Designing a minibinder against a glycerophosphodiester phosphodiesterase

An arginine, long and positively charged, stands on a helix beside a pair of hydrophobic isoleucines. It marks the site on our target, a glycerophosphodiester phosphodiesterase from Bacillota, that a 66-residue minibinder faces. All structures and outcomes here come from computational prediction and assessment of the interface, not from measurement.

Target sequence: MTEELSWLKDTYITHRGYHSPEKAPENSMAAFTRAVEEGFGIELDIHLTKDQQVVVFHDDDLERMTGYTKKITDCTWGEIRSLTLLNTQEKIPLLKEVLYLIDGRVPLLIEIKNRGKVGKLEEKTDELLRGYKGEFAIQSFNPYSVGWFKEHSPEIIRGQLSGVFKEENLPMYKKFLLKNLLMNHVSKPHFINYDIDYLSKIPVRIHRKKGSILLGYTAKDPQAYQQALEKTINVVFEGFNPKELTKDDSGTE

Starting binder: MYALIQLLSFLADFFMHMADRIDRDRDRGGDDFDDDSGRRSRRYRRIARAFQARAEYLMDRMERQD

Backbone model:
Amino acid sequence: MTEELSWLKDTYITHRGYHSPEKAPENSMAAFTRAVEEGFGIELDIHLTKDQQVVVFHDDDLERMTGYTKKITDCTWGEIRSLTLLNTQEKIPLLKEVLYLIDGRVPLLIEIKNRGKVGKLEEKTDELLRGYKGEFAIQSFNPYSVGWFKEHSPEIIRGQLSGVFKEENLPMYKKFLLKNLLMNHVSKPHFINYDIDYLSKIPVRIHRKKGSILLGYTAKDPQAYQQALEKTINVVFEGFNPKELTKDDSGTE
Amino acid sequence: MYALIQLLSFLADFFMHMADRIDRDRDRGGDDFDDDSGRRSRRYRRIARAFQARAEYLMDRMERQD
């Protein structure tokens, strides 16, 4: 593994920041601050607003986290900037605000959530990342989003997210291509990040045998985390502090 | 060898998908008069499992050759 990619193995990477139900919601400045305090890398999710601002948020619509019943892609920044996350005073961050807060202190794993035409979100994200001195990578379930970076900014570390999509309403051929990692000729990823529930499936075993850099998502308890680490170089986690786990022969700290 | 394993996995997925479609259509229709679809679904699942088992066997062999 090259030195540029070593942080993918050597850093604890938090899912949507080091969030807490009471005071640090997922994908919030508070959750990111808590991650920095622990020295944790940060996985986060980005969307593009209607007026082309890059915001940090997981869901396609705002209902679960804010109560606002509209898709982010249909909102302007002005429309959503005052919404609060759950029962806190935390607000939806702009990616540029997160980059300024983190200031290179911990690595970033940035999920591009593009469900429409590939181009604008990727371009705006690339512009914001230009000159950022910290360690970061992009990843996406959308192989064309990953492929956009291969073509326009190939020096940026890029990853292909995937899984089985059991509950997704997709054509069989798309599910087959994605879960079997057969779109990698489009995305040309440096790493794969796969659903930890399916790390024993043929597609993952083939790529592991071929020596691909393989991450897992999302371990929600220590047992799932330790089991997934048997088949991956690292696992995106939430809901516990992995520093508190019993050390074994791996030497992970 | 990976191409063969991938082809077998595709065939397993394809036949399992066909069986799932038959079962979904039976559930939606509530059809108590078409026992032939149940036999077709079971046959497709059997074929899918055979392809999957062969893919697993070959994958196991490849992993042991380390």

The arginine is the target's Arg205, and the isoleucines are Ile202 and Ile206. The site also includes Met172, Phe176, Asn180, Leu182 and several lysines. The binder's first helix runs past Ile206, Ile202, Phe176 and Met172, while its second brings Glu56, Met59, Asp60 and Glu63 up to Arg205. Each trial mutates the best design so far and is compared with it.

Trial 1. Arg39→Glu, in the binder's second helix, leaves predicted binding about the same. Neither side chain makes a lasting contact with the target, which probably explains why even a charge reversal matters so little. The starting design stays in place.

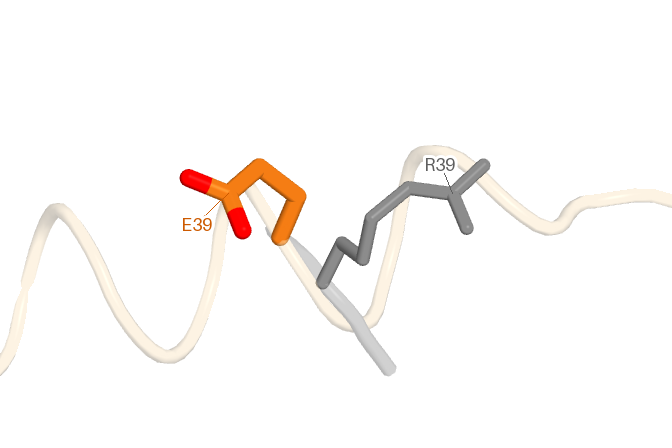
Arg39→Glu, with no target residue near enough to draw; close-ups show the old side chain in gray, the new one in orange and target residues in blue. Only one of the repeated predictions is pictured each time, with dashes for its possible hydrogen bonds; the text goes by what most predictions agree on, which may be fewer bonds.

Trial 2. Ala55→Tyr with Glu63→Gln, both in the second helix, is computed to be strongly unfavorable. Ala55 originally just grazes the target's Ile202, while Glu63 lies against Arg205 and forms a salt bridge with it. The variant cannot be placed reliably on the target, so its contacts are unknown. Added bulk, lost charge or both could be responsible.

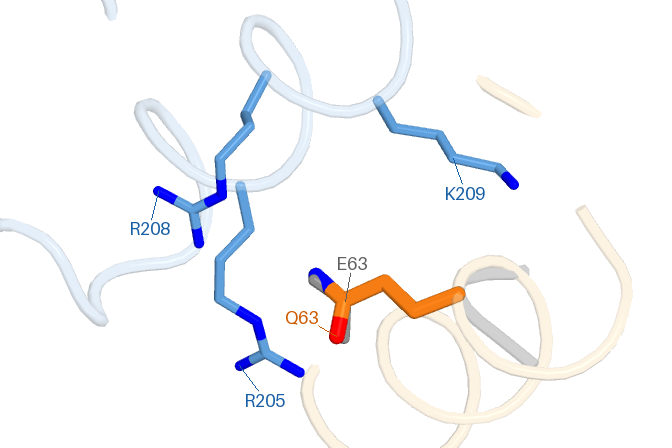
Glu63→Gln near the target's Arg205, Arg208 and Lys209, with the variant overlaid on the earlier design's pose.

Trial 3. Glu63→Lys alone gives a far poorer predicted binder. Again the model finds no convincing bound arrangement. The mutation replaces an acidic partner of the target's Arg205 with a positive charge, in a region already rich in arginine and lysine, so repulsion is a plausible cause.

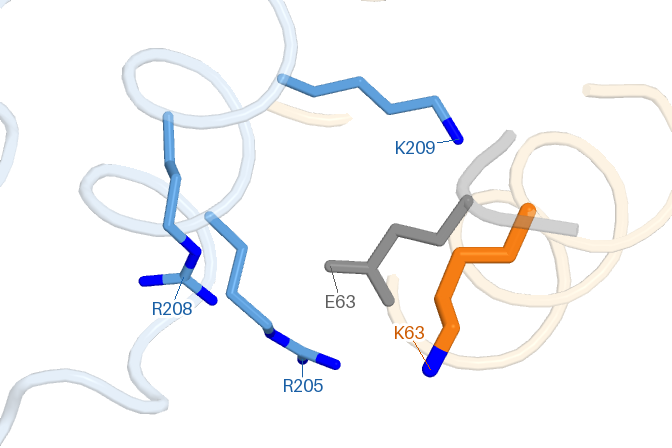
Glu63→Lys beside the target's Arg205, Arg208 and Lys209.

Trial 4. Glu63→Asn is expected to hurt binding badly. The shorter, neutral side chain leaves the target's Arg205 and hydrogen-bonds to Lys209. The binder's Met62 loses its backbone hydrogen bond to that lysine, and Ser9 settles against Ile202. Avoiding a positive charge is evidently not enough: position 63 seems to need glutamate's charge, its reach or both.

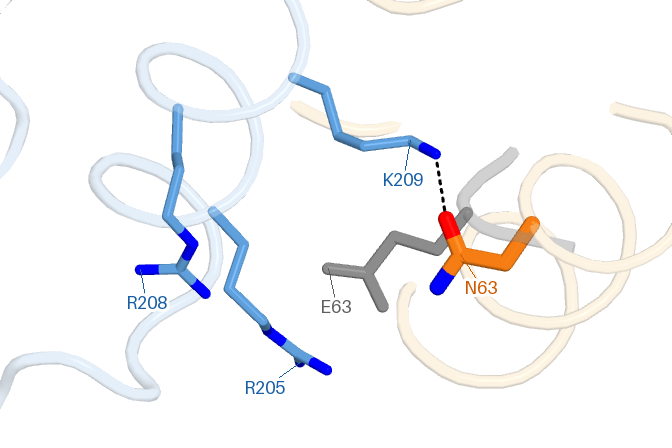
Glu63→Asn with the target's Arg205, Arg208 and Lys209.

Trial 5. For Ser9→Leu, in the first helix, the predicted effect is positive. Serine only brushes the target's Phe176 and Ile202, whereas leucine rests against both, probably filling a hydrophobic gap between them. The binder's Phe10 and Phe14 also gain contact with Met172, although Tyr2 slips away from Lys209. Leu9 is carried forward in the new best design so far.

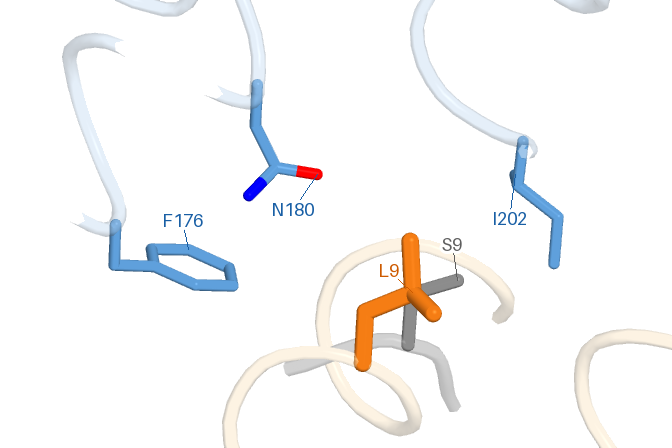
Ser9→Leu among the target's Phe176, Asn180 and Ile202.

Trial 6. Asp13→Asn with Glu63→Asp makes a much poorer predicted binder. In the first helix, Asn13 keeps contact with the target's Phe176 and adds Met172, but the salt bridge to Lys179 becomes a hydrogen bond. The shorter Asp63 still forms a salt bridge with Arg205. The cost may lie in the lost charge at 13 or in altered geometry at 63, and this pair cannot distinguish them.

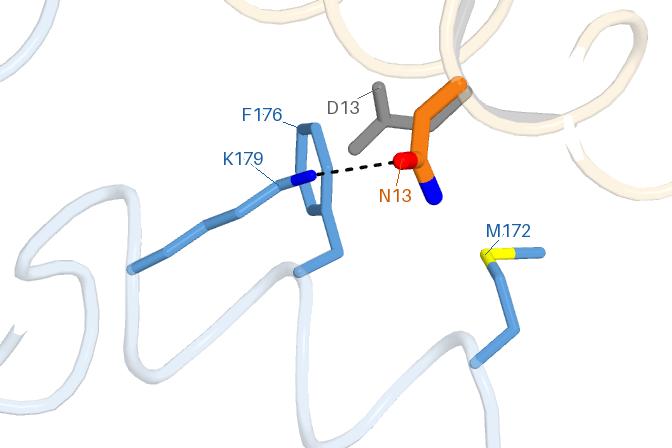
Asp13→Asn beside the target's Met172, Phe176 and Lys179.

Trial 7. Asp60→Asn with Asp66→Glu is computed to be roughly neutral. Position 60 trades its salt bridge to the target's Arg205 for a hydrogen bond. At the binder's tail, Glu66 hardly meets Lys209, with which aspartate forms a salt bridge, and elsewhere Glu56 loses contact with Ile202. Salt bridges appear to differ in value, perhaps because exposed ones compete with water. Neither mutation is kept.

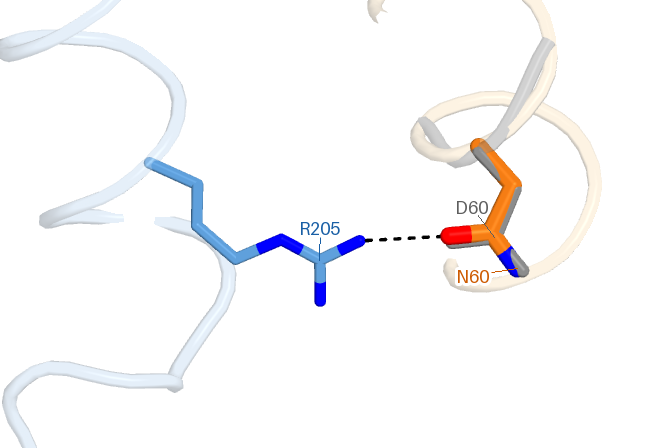
Asp60→Asn next to the target's Arg205.

Trial 8. Phe10→Gly is expected to hurt binding. From the first helix, the phenylalanine ring covers the target's Met172 and Phe176, while glycine retains only a faint contact with Phe176. The neighbors suffer too, as Leu9 parts from Phe176 and Phe14 from Met172. The ring likely supports a shared hydrophobic patch, and glycine may also loosen the helix.

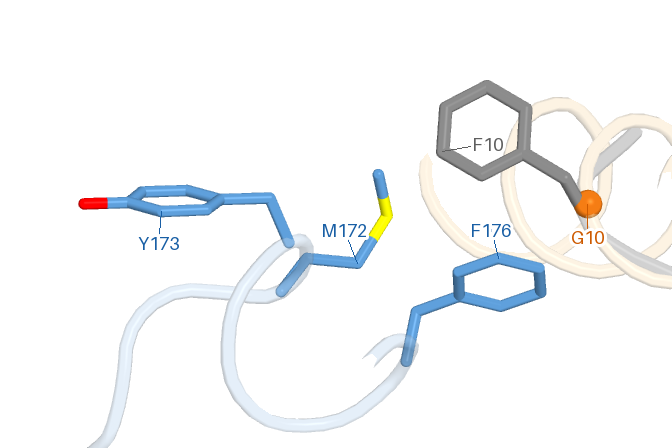
Phe10→Gly facing the target's Met172, Tyr173 and Phe176.

Trial 9. With Leu9→Gln and Glu56→Asn, the predicted effect is strongly negative. Polar Gln9 holds on to the target's Ile202 but gives up Phe176. Asn56 scarcely reaches Ile202 or Arg205, so glutamate's packing and salt bridge are gone. The binder's Phe10 also leaves Met172, while Asp13 gains a hydrogen bond to Asn180. Both helices lose contacts, and the blame cannot be assigned to either mutation.

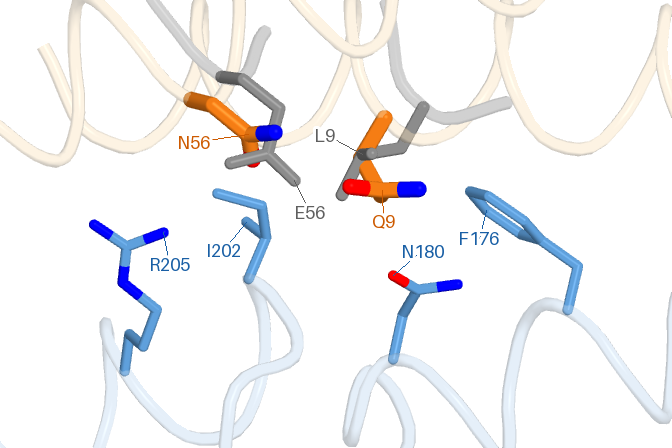
Leu9→Gln and Glu56→Asn with the target's Phe176, Asn180, Ile202 and Arg205.

Trial 10. Leu9→Val with Asp13→Tyr is computed to be unfavorable. The shorter valine reaches the target's Ile202 but not Phe176. Tyr13 spreads over Met172, Phe176 and Lys179 and hydrogen-bonds to the backbone of Met172, but cannot form aspartate's salt bridge. Meanwhile the binder's Phe10 and Phe14 both lose Met172. The new contacts apparently fail to repay the combined losses.

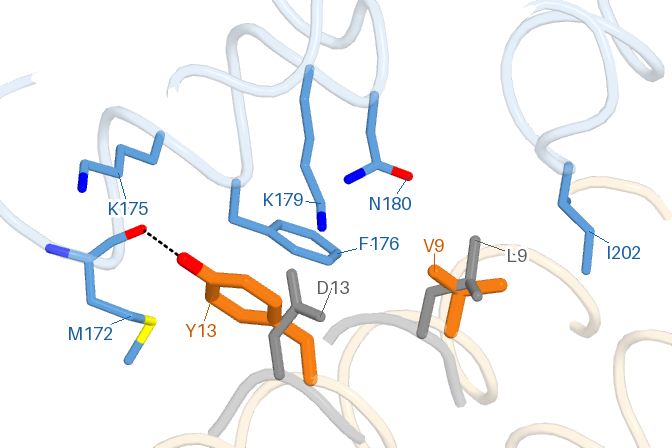
Leu9→Val and Asp13→Tyr with the target's Met172, Phe176, Lys179 and Ile202.

Trial 11. Leu9→Phe together with Glu63→Ser is expected to hurt greatly. No trustworthy complex emerges, so there are no new contacts to read. The pair puts a rigid ring where leucine meets the target's Phe176 and Ile202, and removes the acid that pairs with Arg205. The result agrees with the earlier trials at position 63, but cannot tell us what phenylalanine does alone.

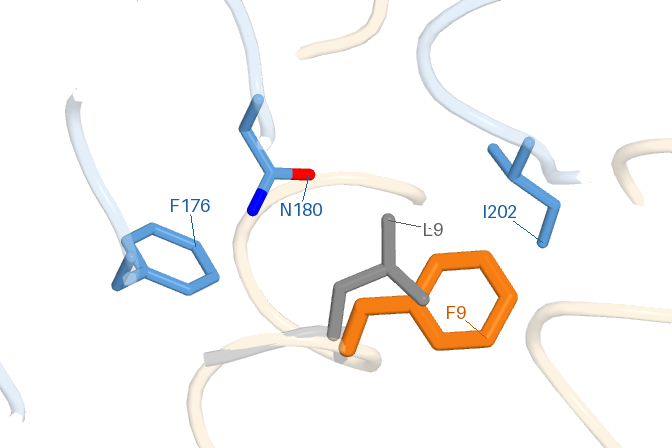
Leu9→Phe near the target's Phe176, Asn180 and Ile202, with the variant superimposed on the earlier design's pose.

Trial 12. Gln6→Tyr with Met62→Val yields a better predicted binder. In the first helix, glutamine only skims the target's Phe176, Leu182 and Ile206, whereas tyrosine lies against Asn180, Leu182 and Ile206. In the second, Val62 has slight contact with Lys209 and lacks the backbone hydrogen bond that Met62 makes. The broad ring is the likelier source of the gain, though neither mutation is tested alone. Both join Leu9 in the best design so far.

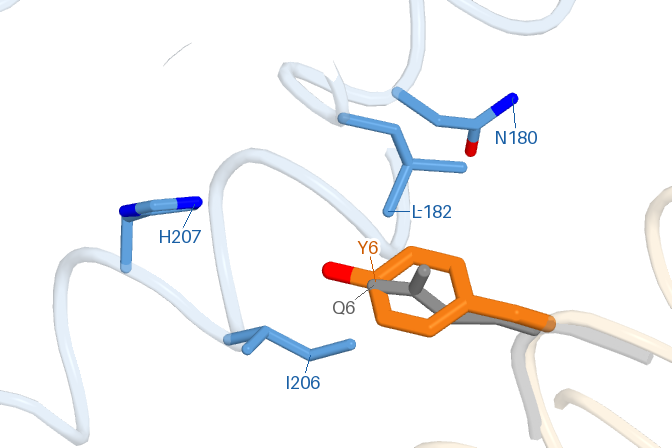
Gln6→Tyr among the target's Asn180, Leu182, Ile206 and His207.

Trial 13. Arg28→Thr makes no appreciable difference to predicted binding. The position lies late in the first helix, and neither residue engages the target consistently, so the change in size and charge presumably goes unfelt. The mutation is not kept.

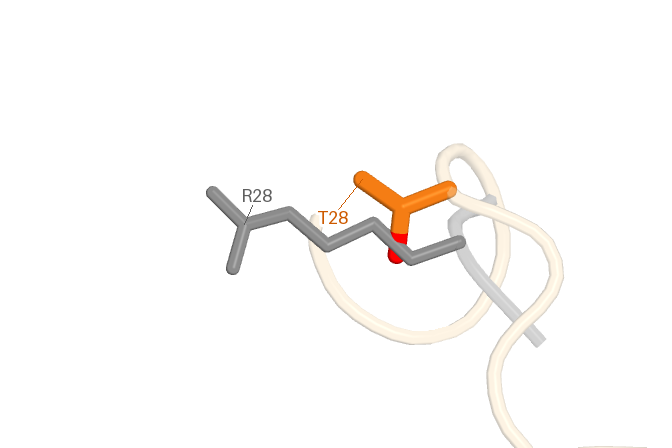
Arg28→Thr, with no target residue close enough to show.

Trial 14. His17→Leu with Met59→Glu is computed to be highly unfavorable. Leu17 touches the target's Met172, just as histidine does. Met59 spans Ile202, Arg205 and Ile206, while glutamate keeps Ile202, loses Ile206 and forms its own salt bridge with Arg205. The binder's Asp60 and Glu63 then lose theirs. The contacts point to position 59, without isolating it: another acid may compete for the arginine while leaving hydrophobic surface poorly covered.

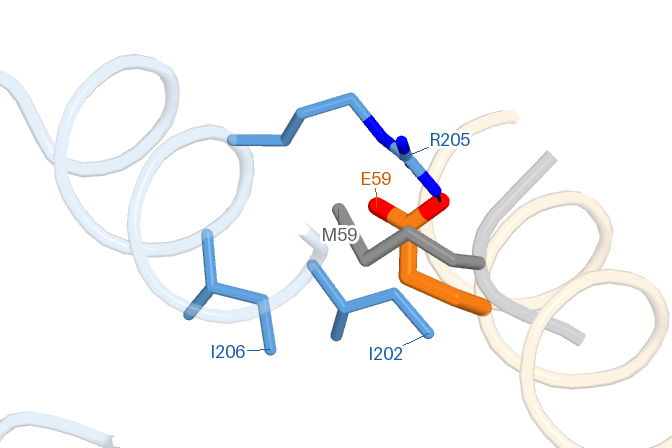
Met59→Glu facing the target's Ile202, Arg205 and Ile206.

Trial 15. For Asp27→Arg with Asp31→Pro, the predicted effect is negligible. Position 27 is near the end of the first helix and position 31 is in the following loop. Neither has a persistent target contact before or after, which fits the outcome. Both aspartates stay.

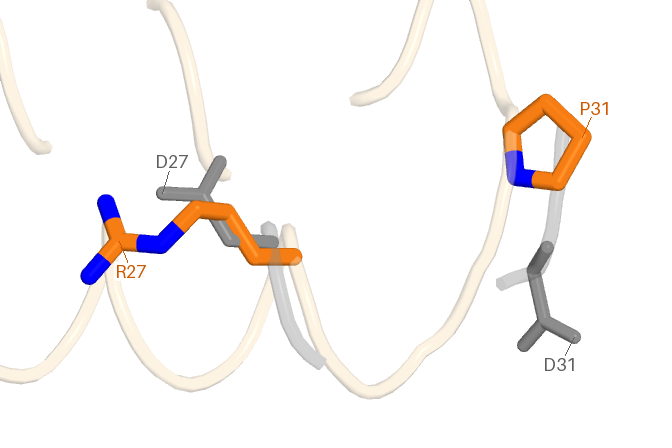
Asp27→Arg and Asp31→Pro, too far from the target for any of its residues to appear.

Trial 16. His17→Trp with Met18→Arg, both in the first helix, gives a comparable predicted binder. Tryptophan meets the target's Met172 as histidine does, and its larger ring finds no further partner. Position 18 stays out of the interface with either side chain. The pair is not adopted.

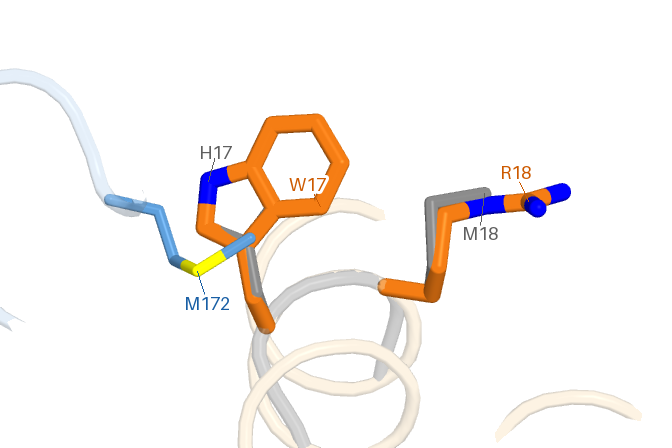
His17→Trp and Met18→Arg, with the target's Met172.

Trial 17. His17→Trp with Ala50→Gly is expected neither to help nor to hurt. Trp17 again rests on the target's Met172, and position 50, in the second helix, makes no regular target contact as alanine or glycine. Together with the previous trial, this suggests that extra bulk at 17 is tolerated but unrewarded. The best design so far is unchanged.

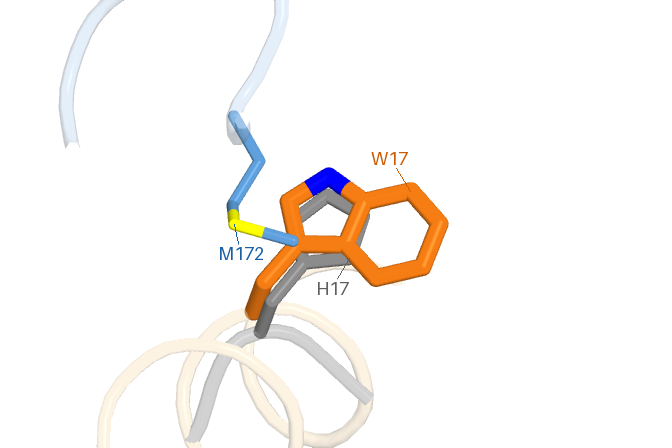
His17→Trp against the target's Met172.

Trial 18. Leu9→Phe on its own produces a far poorer predicted binder. The ring keeps the target's Ile202 but exchanges Phe176 for Pro203. The binder's Tyr6 gains contact with Pro203 and a hydrogen bond to the backbone of Asn180, yet Phe10 and Phe14 lose Met172, and Glu56 loses Ile202. Phenylalanine probably fits the gap badly and shifts the binder, so shape seems to matter here as well as hydrophobicity.

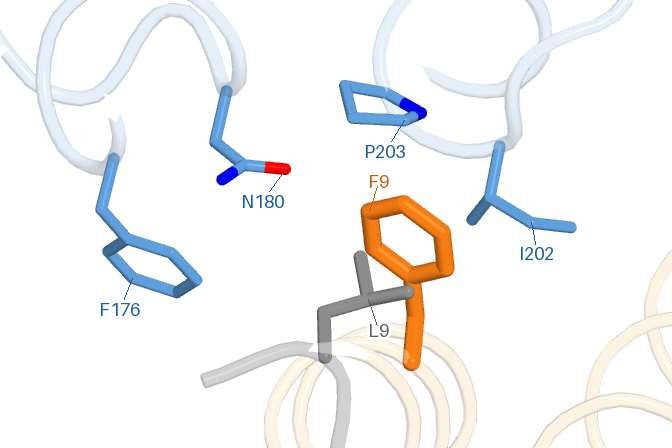
Leu9→Phe with the target's Phe176, Asn180, Ile202 and Pro203.

The best design overall comes from trial 12 and carries Gln6→Tyr, Ser9→Leu and Met62→Val. It is a far better predicted binder than the starting design, and its interface is modelled with confidence.

Final binder: MYALIYLLLFLADFFMHMADRIDRDRDRGGDDFDDDSGRRSRRYRRIARAFQARAEYLMDRVERQD

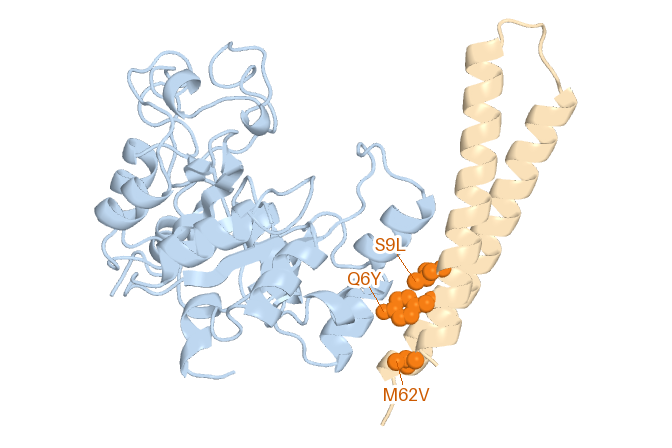
The final complex, with the target in pale blue, the binder in pale orange and the side chains that differ from the start as orange spheres.

The predictions favor a well-fitted hydrophobic face on the binder's first helix. Leucine suits position 9, where it alone of the residues tried lies firmly against both Phe176 and Ile202 of the target. Phe10 covers Met172 and Phe176, supported by Phe14, while Tyr2 and Ile5 meet Ile206 and Ile202 respectively. Tyrosine at 6, introduced alongside Val62, extends this face to Asn180 and Leu182. Position 17 accepts histidine or tryptophan.

Around that face, the predictions favor acids placed to meet the target's positive charges. The clearest case is Glu63 opposite Arg205, since every variant replacing it fares far worse. Glu56 at Arg205, Asp13 at Lys179 and hydrophobic Met59 across Ile202 and Ile206 also look worth keeping, although each is changed only in a pair. The salt bridges of Asp60 and Asp66 appear dispensable.

The predictions argue against lysine or asparagine at 63, serine or phenylalanine at 9, glycine at 10 and, less certainly, an extra acid at 59. Changes away from the interface offer no evident gain in predicted binding.